# Swaps in a minibinder against a Celerinatantimonas chaperone

The target is a flagellar biosynthesis/type III secretory pathway chaperone from Celerinatantimonas.

Target sequence: MLESLLTQQQQLLEKLMQALQEEQQVLAERNIDGINAIAQQKNILLEQLNENDHLIEAHPKRQLLTSEPQLIAKRKQLTKMLSVCQQANTINGRIIKASSEEVEKLAHQMNHLMQQTSMTYDKAGRQHTASRHGKSFKA

Starting binder sequence: DDDDKFEKIAAILNKIAALLLEALKKNLERDDDDEEEAEEIRERRRRALEAFRRAFEELKEAEEEE

Here is the predicted structure of the unmutated complex.
């Protein structure tokens, strides 16, 4: 059913928002193990989002997304969620190359973005030693 | 240098994710029967996913080499 596909896409986007928020923390801390784990999680979610998007695109009643009021509203909700994910991803992109001073500013921007979506997260995982981050000893 | 390679791979993954998210949003917002636009979006999405998988594999290899 088209509505259930839209609901599934919403659930996947919620998980992606959480992953992007967690990614901000591991990037800010230069936590290499955390960055690798989040990249793996993002890969799975992006593949699932893409697969579900194919099902929506191919749905025989796809036209209801422009004519049925409840589906129009759901479509707009999904569009806003995608925009939030895009903004979070942009913040994370800036953190990758940011100085320590910029990281604090970007972390603040992420917190504001997530407050708009009523999302909250536990910062318990942000306390990580960066002792092995980019150490030349491996070379 | 290892730090530079890791940073470049992470930046590539970030850019590919941005392209994929944009394609998903455009596909959702598409209202007309413009088959050329629909095919363009599908092709961009396909390429983005393949690039993401390749970059993710490179990131894993960089971590394993320590």
């Amino acid at each position: 059913m088209l509505e259930s596909l839209l609901t599934q896409q919403q659930q996947l986007l919620e998980k992606l928002m959480q992953a992007l928020q967690e990614e901000q923390q591991v990037l800010a801390e230069r936590n290499i193990d955390g960055i690798n784990a989040i990249a793996q999680q993002k890969n799975i979610l992006l593949e699932q989002l893409n697969e579900n998007d194919h099902l929506i695109e191919a749905h025989p009643k796809r036209q209801l997304l422009t004519s049925e009021p409840q589906l129009i509203a759901k479509r707009k909700q999904l569009t806003k969620m995608l925009s939030v994910c895009q903004q979070a991803n942009t913040i994370n992109g800036r953190i990758i190359k940011a100085s320590s001073e910029e990281v604090e500013k970007l972390a603040h921007q992420m917190n504001h973005l997530m407050q708009q979506t009523s999302m909250t997260y536990d910062k318990a995982g942000r306390q990580h030693t960066a002792s092995r981050h980019g150490k030349s000893f491996k070379a | 240098d290892d730090d530079d390679k890791f940073e470049k791979i992470a930046a590539i993954l970030n850019k590919i994710a941005a392209l994929l998210l944009e394609a998903l949003k455009k596909n959702l917002e598409r209202d007309d029967d413009d088959e050329e636009e629909a095919e363009e979006i599908r092709e961009r999405r396909r390429r983005a996913l393949e690039a993401f998988r390749r970059a993710f594999e490179e990131l894993k290899e960089a971590e394993e080499e320590e």

The site is almost entirely helical, and the 66-residue binder meets it with two helices joined by a loop. Helix 1 covers nonpolar target residues including Ile32, Ile35, Leu46, Leu49, Leu82 and Ile96. Helix 2 follows a more polar stretch of the target, from Asn36 to Glu57, and the loop lies near target Arg62.

Nothing here is measured: the structures are predictions, and every binding outcome is inferred from them. Swaps always refer to binder residues.

## 1. Leu24Lys and Arg30Ala

With Leu24Lys and Arg30Ala, the variant ranks far worse than the starting design and is dropped. It cannot be placed reliably on the target, so only the old contacts offer clues. Binder Leu24, in helix 1, rests against target Leu49, Asp53 and Leu82, while the loop's Arg30 forms a salt bridge with target Glu57. Burying a charge between leucines is probably costly, though losing the bridge may contribute.

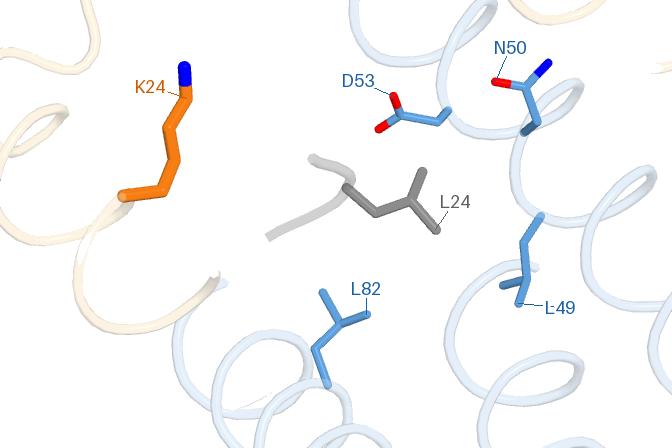
Leu24Lys, overlaid on the earlier design's pose, with the old side chain gray, the new one orange, and target Leu49, Asn50, Asp53 and Leu82 blue. Throughout, dashed lines are the polar contacts of just the one model drawn; the text counts only contacts that most of the models share.

## 2. Asp3Glu

Asp3Glu is predicted to be tolerated, with no real change in rank. Neither acid makes a lasting target contact from this position at the start of helix 1, so the extra methylene presumably has little to act on. The starting design stays.

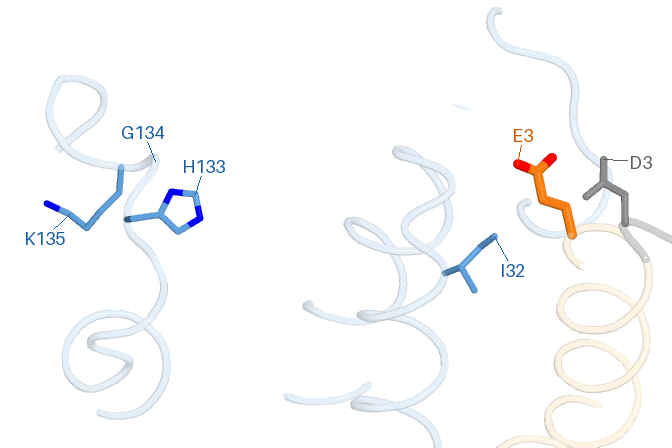
Asp3Glu, shown with target Ile32, His133, Gly134 and Lys135.

## 3. Glu7Tyr, Ala11Glu and Leu13Met

Together, Glu7Tyr, Ala11Glu and Leu13Met are predicted to strengthen binding, making this the best design so far. All lie in helix 1. Binder Glu7 only grazes target Ile96 and Lys97, whereas the tyrosine lies against target Ile32, Ile35, Ser99, Ser100 and Val103. Binder Glu11 makes fuller contact with target Lys97 than alanine does, and position 13 still just brushes target Ala39. Binder Lys8 also gains a salt bridge to target Glu104.

An aromatic ring covering nonpolar surface is a plausible source of the gain, but no swap is tested alone.

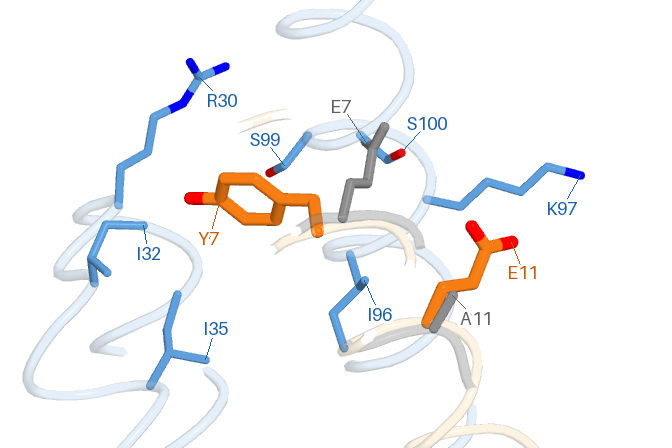
Glu7Tyr and Ala11Glu, with target Ile32, Ile35, Ile96, Lys97, Ser99 and Ser100.

## 4. Glu11Ala and Arg42Gln

The pair Glu11Ala and Arg42Gln ranks worse than the best design so far and is not kept. Restoring alanine loosens the contact with target Lys97. In helix 2, glutamine trades the arginine's packing and salt bridge with target Glu57 for a hydrogen bond. The bridge from binder Lys8 to target Glu104 also disappears. Poorer charge pairing may explain the decline, although the swaps' effects cannot be separated.

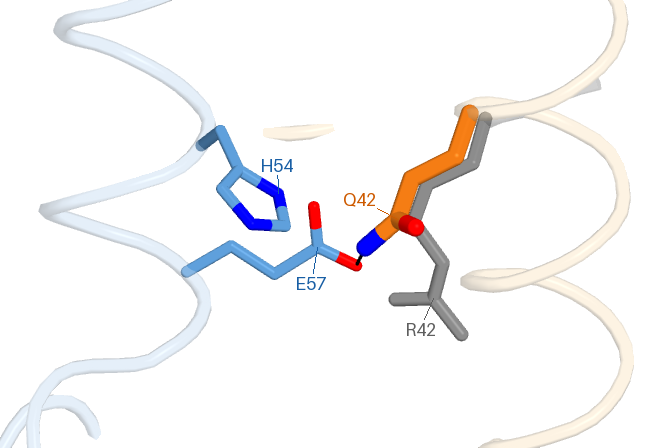
Arg42Gln, with target His54 and Glu57.

## 5. Asn14Tyr and Asn27Lys

Asn14Tyr with Asn27Lys is predicted to weaken binding sharply, and both helix 1 swaps are discarded. Binder Asn14 hydrogen-bonds to the side chain and backbone of target Asn89, while tyrosine keeps only the bond made by its own backbone. Binder Asn27 hydrogen-bonds to target Asp53 and, through its backbone, Arg62. Lysine instead forms salt bridges with target Asp53 and Glu57. The new charge pairs apparently cannot make up for losing one or both closely fitted amides.

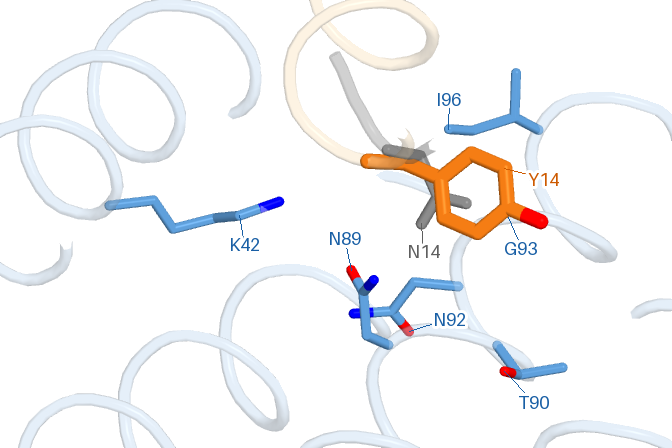
Asn14Tyr, with target Lys42, Asn89, Asn92, Gly93 and Ile96.

## 6. Arg45Lys

On its own, Arg45Lys is predicted to boost binding, and it joins the best design so far. From helix 2, the arginine hydrogen-bonds to target Asn50 and forms salt bridges with target Asp53 and Glu57. Lysine keeps the hydrogen bond and the Asp53 bridge, gives up Glu57, and shifts its packing from Asp53 to Asn50. The slimmer cation may fit more comfortably, but the contacts do not clearly explain the gain.

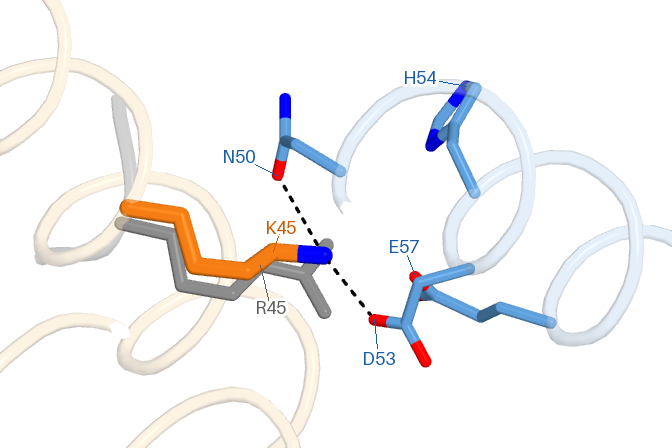
Arg45Lys, with target Asn50, Asp53, His54 and Glu57.

## 7. Lys8Phe and Leu20Pro

Combining Lys8Phe and Leu20Pro is predicted to be severely damaging, so neither is retained. The modelled complex is too uncertain for new contacts to be read. Before the swaps, binder Lys8 pairs with target Glu104 and binder Leu20 sits against target Leu46. Phenylalanine cannot form that salt bridge. Proline lacks the backbone NH that a helix needs in its middle turns, so distortion of helix 1 is a likely, though unproven, cause.

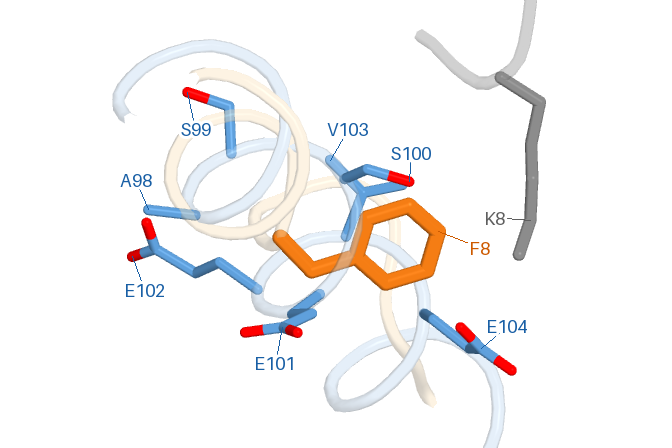
Lys8Phe, superimposed on the earlier design's pose, with target residues Ala98 through Glu104.

## 8. Lys25Asn and Asn27Lys

The variant carrying Lys25Asn and Asn27Lys ranks far worse and is set aside. At binder position 25, asparagine retains target Leu82 and Ser83, loses Thr79 and adds a hydrogen bond to Gln86. Binder Lys27 again replaces hydrogen bonds with salt bridges to target Asp53 and Glu57.

Both variants containing Asn27Lys fall steeply, and in both, binder Leu24 loses contact with target Leu49. This suggests that the longer side chain disturbs neighbouring packing, although each variant carries a second swap.

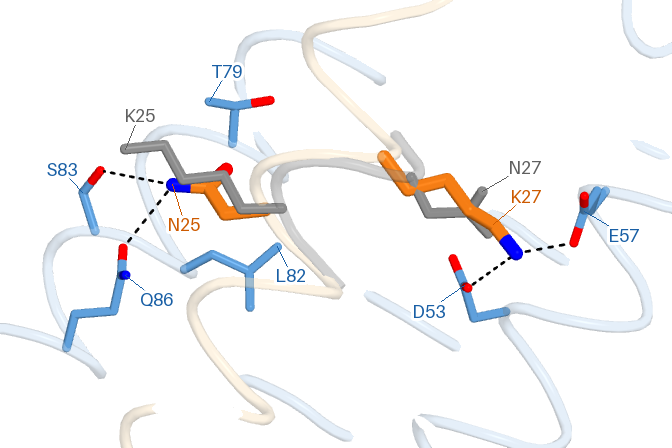
Lys25Asn and Asn27Lys, with target Asp53, Glu57, Thr79, Leu82, Ser83 and Gln86.

## 9. Arg42Lys and Leu59Tyr

Arg42Lys plus Leu59Tyr is predicted to diminish binding greatly, leaving the best design so far unchanged. Binder Lys42 keeps the positive charge yet loses the bridge to target Glu57 and merely skims His54. Further along helix 2, tyrosine replaces light contact with target Asn36 and Ala39 by pressing against Asn36 and hydrogen-bonding to its backbone. Lysine's shorter reach, crowding by the ring, or both could be responsible.

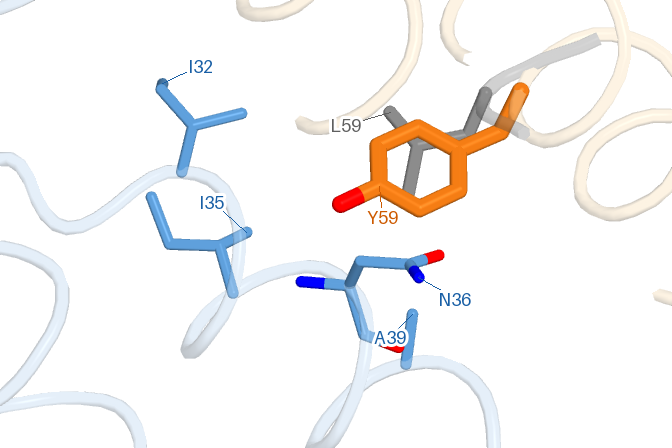
Leu59Tyr, with target Ile32, Ile35, Asn36 and Ala39.

## 10. Leu21Phe, Glu29Arg and Glu63Pro

With Leu21Phe, Glu29Arg and Glu63Pro, the design ranks about the same, and none is adopted. In helix 1, binder Phe21 keeps the leucine's contacts with target Cys85, Gln86 and Asn89 and also reaches Leu16 and Leu46. Binder Arg29 largely lets go of target Thr79. Near the end of helix 2, Pro63 loses target Asn36 but removes a negative charge near target Asp33. Gains and losses may cancel, or each may simply be small.

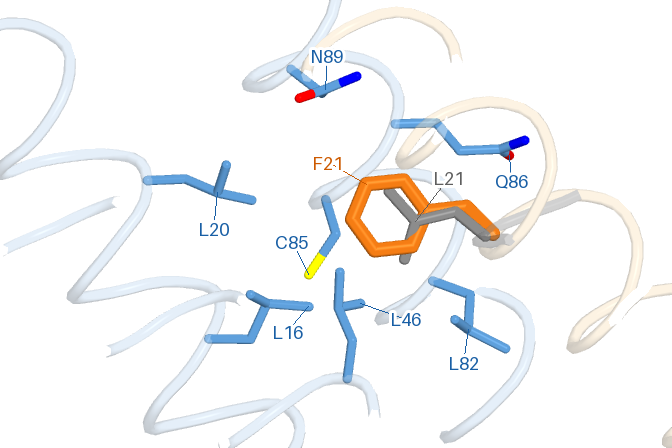
Leu21Phe, with target Leu16, Leu46, Cys85, Gln86 and Asn89.

## 11. Asp32Pro and Glu63Val

Asp32Pro and Glu63Val are jointly predicted to be advantageous, and this becomes the best design so far. In the binder loop, proline exchanges a salt bridge with target Arg62 for a backbone hydrogen bond to it, and nestles against target Arg62 and Thr66. Binder Val63 stays against target Asn36, without the hydrogen bond, and no longer puts an acid beside target Asp33. The backbones of binder Leu28, Glu29 and Arg30 gain hydrogen bonds to target Arg75.

A stiffer loop and less charge repulsion are both reasonable explanations.

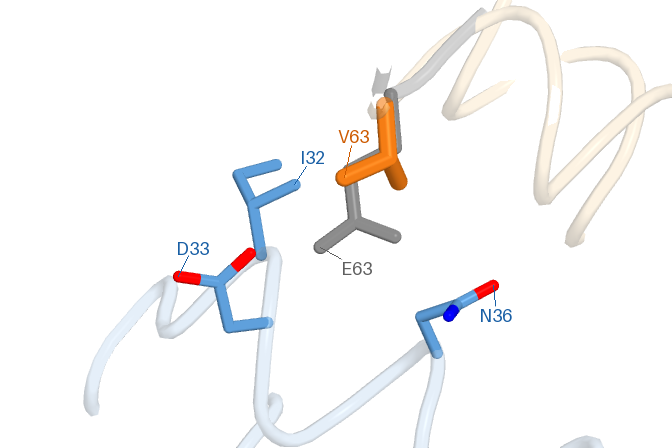
Glu63Val, with target Ile32, Asp33 and Asn36.

## 12. Leu59Trp

Leu59Trp ranks worse and is not carried forward. Tryptophan engages the target more than leucine does, leaning on Ile35 and Asn36 and hydrogen-bonding to the latter. Far away, however, binder Leu28 and Glu29 lose their backbone bonds to target Arg75, and binder Asn14 parts from target Gly93. A bulky ring here may shift the whole binder, which would also fit the variant containing Leu59Tyr.

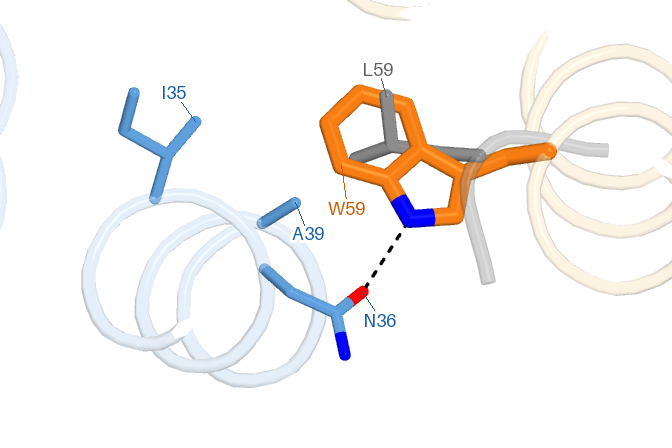
Leu59Trp, with target Ile35, Asn36 and Ala39.

## 13. Asp3Pro and Arg44Glu

Asp3Pro and Arg44Glu leave the rank essentially level, so neither is taken up. Binder position 3 only brushes target Val103 before and after, and position 44 in helix 2 has no consistent partner with either charge. Proline is probably acceptable here because the first turn of a helix does not need its backbone NH groups for helical hydrogen bonds.

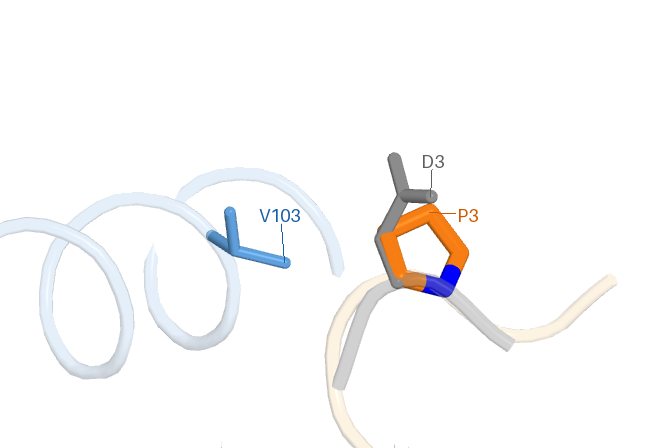
Asp3Pro, with target Val103.

## 14. Phe56Gly

The swap Phe56Gly is predicted to be tolerated, ranking alongside the best design so far without replacing it. In helix 2, the ring covers target Ala39 and Gln40, whereas glycine offers only a backbone hydrogen bond to Gln40. Binder Met13 now settles against target Ala39 and may compensate, or the ring may contribute less than its size suggests.

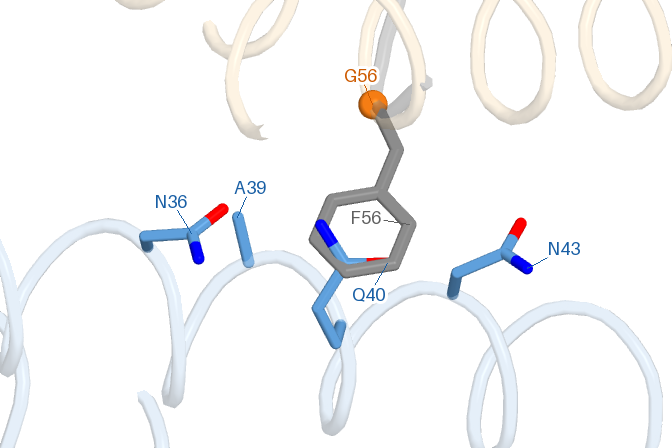
Phe56Gly, with target Asn36, Ala39, Gln40 and Asn43.

## 15. Glu22Asp and Leu49Tyr

Introducing Glu22Asp and Leu49Tyr is predicted to weaken binding, and both are dropped. The shorter acid in helix 1 loses its hydrogen bond to target Gln86. In helix 2, binder Leu49 fits against target Leu46, Glu47 and Asn50, while tyrosine keeps only Glu47, adding a hydrogen bond to it. Binder Lys45 also loses its bond to target Asn50. Either reduced reach or a poorer nonpolar fit could account for the result.

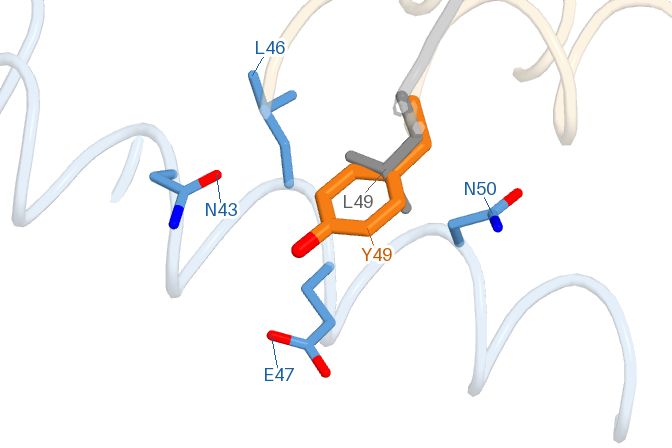
Leu49Tyr, with target Asn43, Leu46, Glu47 and Asn50.

## 16. Ala18Gly, Leu24Met and Lys25Thr

The helix 1 combination of Ala18Gly, Leu24Met and Lys25Thr ranks on a par with the best design so far and is not kept. Binder position 18 remains marginal to the interface. Binder Met24 preserves the contacts with target Leu49, Asp53 and Leu82, consistent with a preference for a nonpolar chain there. Binder Thr25 loses the hydrogen bond to target Ser83 and most contact with Thr79 and Leu82, suggesting that the lysine is dispensable.

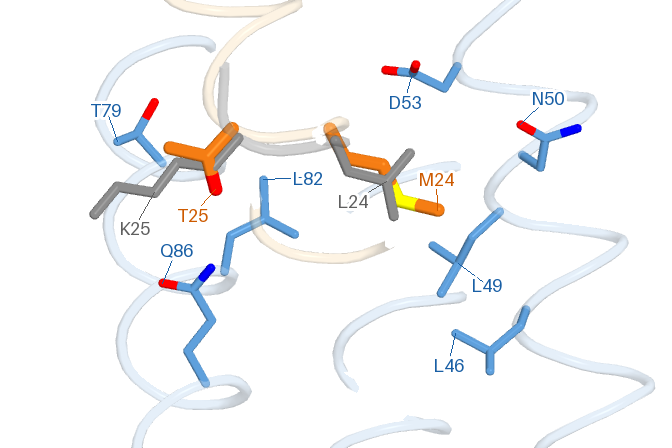
Leu24Met and Lys25Thr, with target Leu49, Asp53, Thr79 and Leu82.

## The final design and what the target favors

The overall best is variant 11, which ranks far better than the start and has a confidently predicted interface. It carries Glu7Tyr, Ala11Glu, Leu13Met, Asp32Pro, Arg45Lys and Glu63Val.

Final binder sequence: DDDDKFYKIAEIMNKIAALLLEALKKNLERDPDDEEEAEEIRERKRRALEAFRRAFEELKEAVEEE

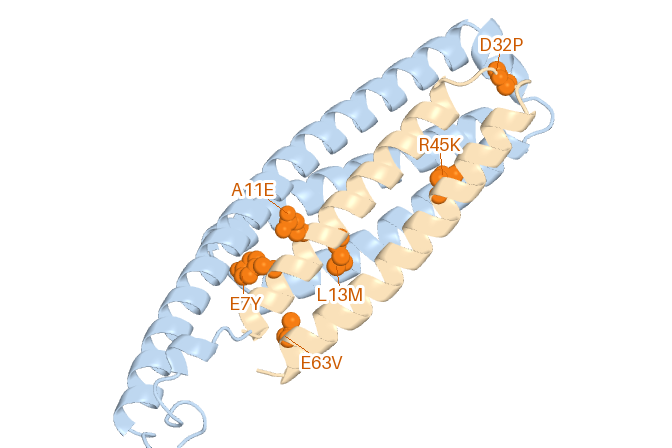
The final complex, with the target pale blue, the binder pale orange and side chains that differ from the start as orange spheres.

Most swaps are tested in groups, so preferences at single positions are largely inferred. Along binder helix 1, the predictions favor nonpolar coverage: tyrosine at 7 against target Ile35 and Val103, leucine at 20 against target Leu46, leucine or phenylalanine at 21 by target Cys85, and leucine or methionine at 24 between target Leu49 and Leu82. They also favor short amides at binder positions 14 and 27, hydrogen-bonding to target Asn89 and Asp53 respectively.

In the binder loop, they favor proline at 32, with backbone bonds to target Arg62 and Arg75. On helix 2, they favor arginine at 42 and lysine at 45 facing target Glu57 and Asp53, leucines at 49 and 59, and uncharged valine at 63.

The predictions argue against proline in the middle of helix 1, lysine at binder position 24 or 27, shorter side chains at 42, and large rings at 14, 49 or 59. Binder positions 3, 18, 25, 44 and 56 appear more forgiving. A swap that adds local contacts can still rank worse, so each needs judging across the whole interface.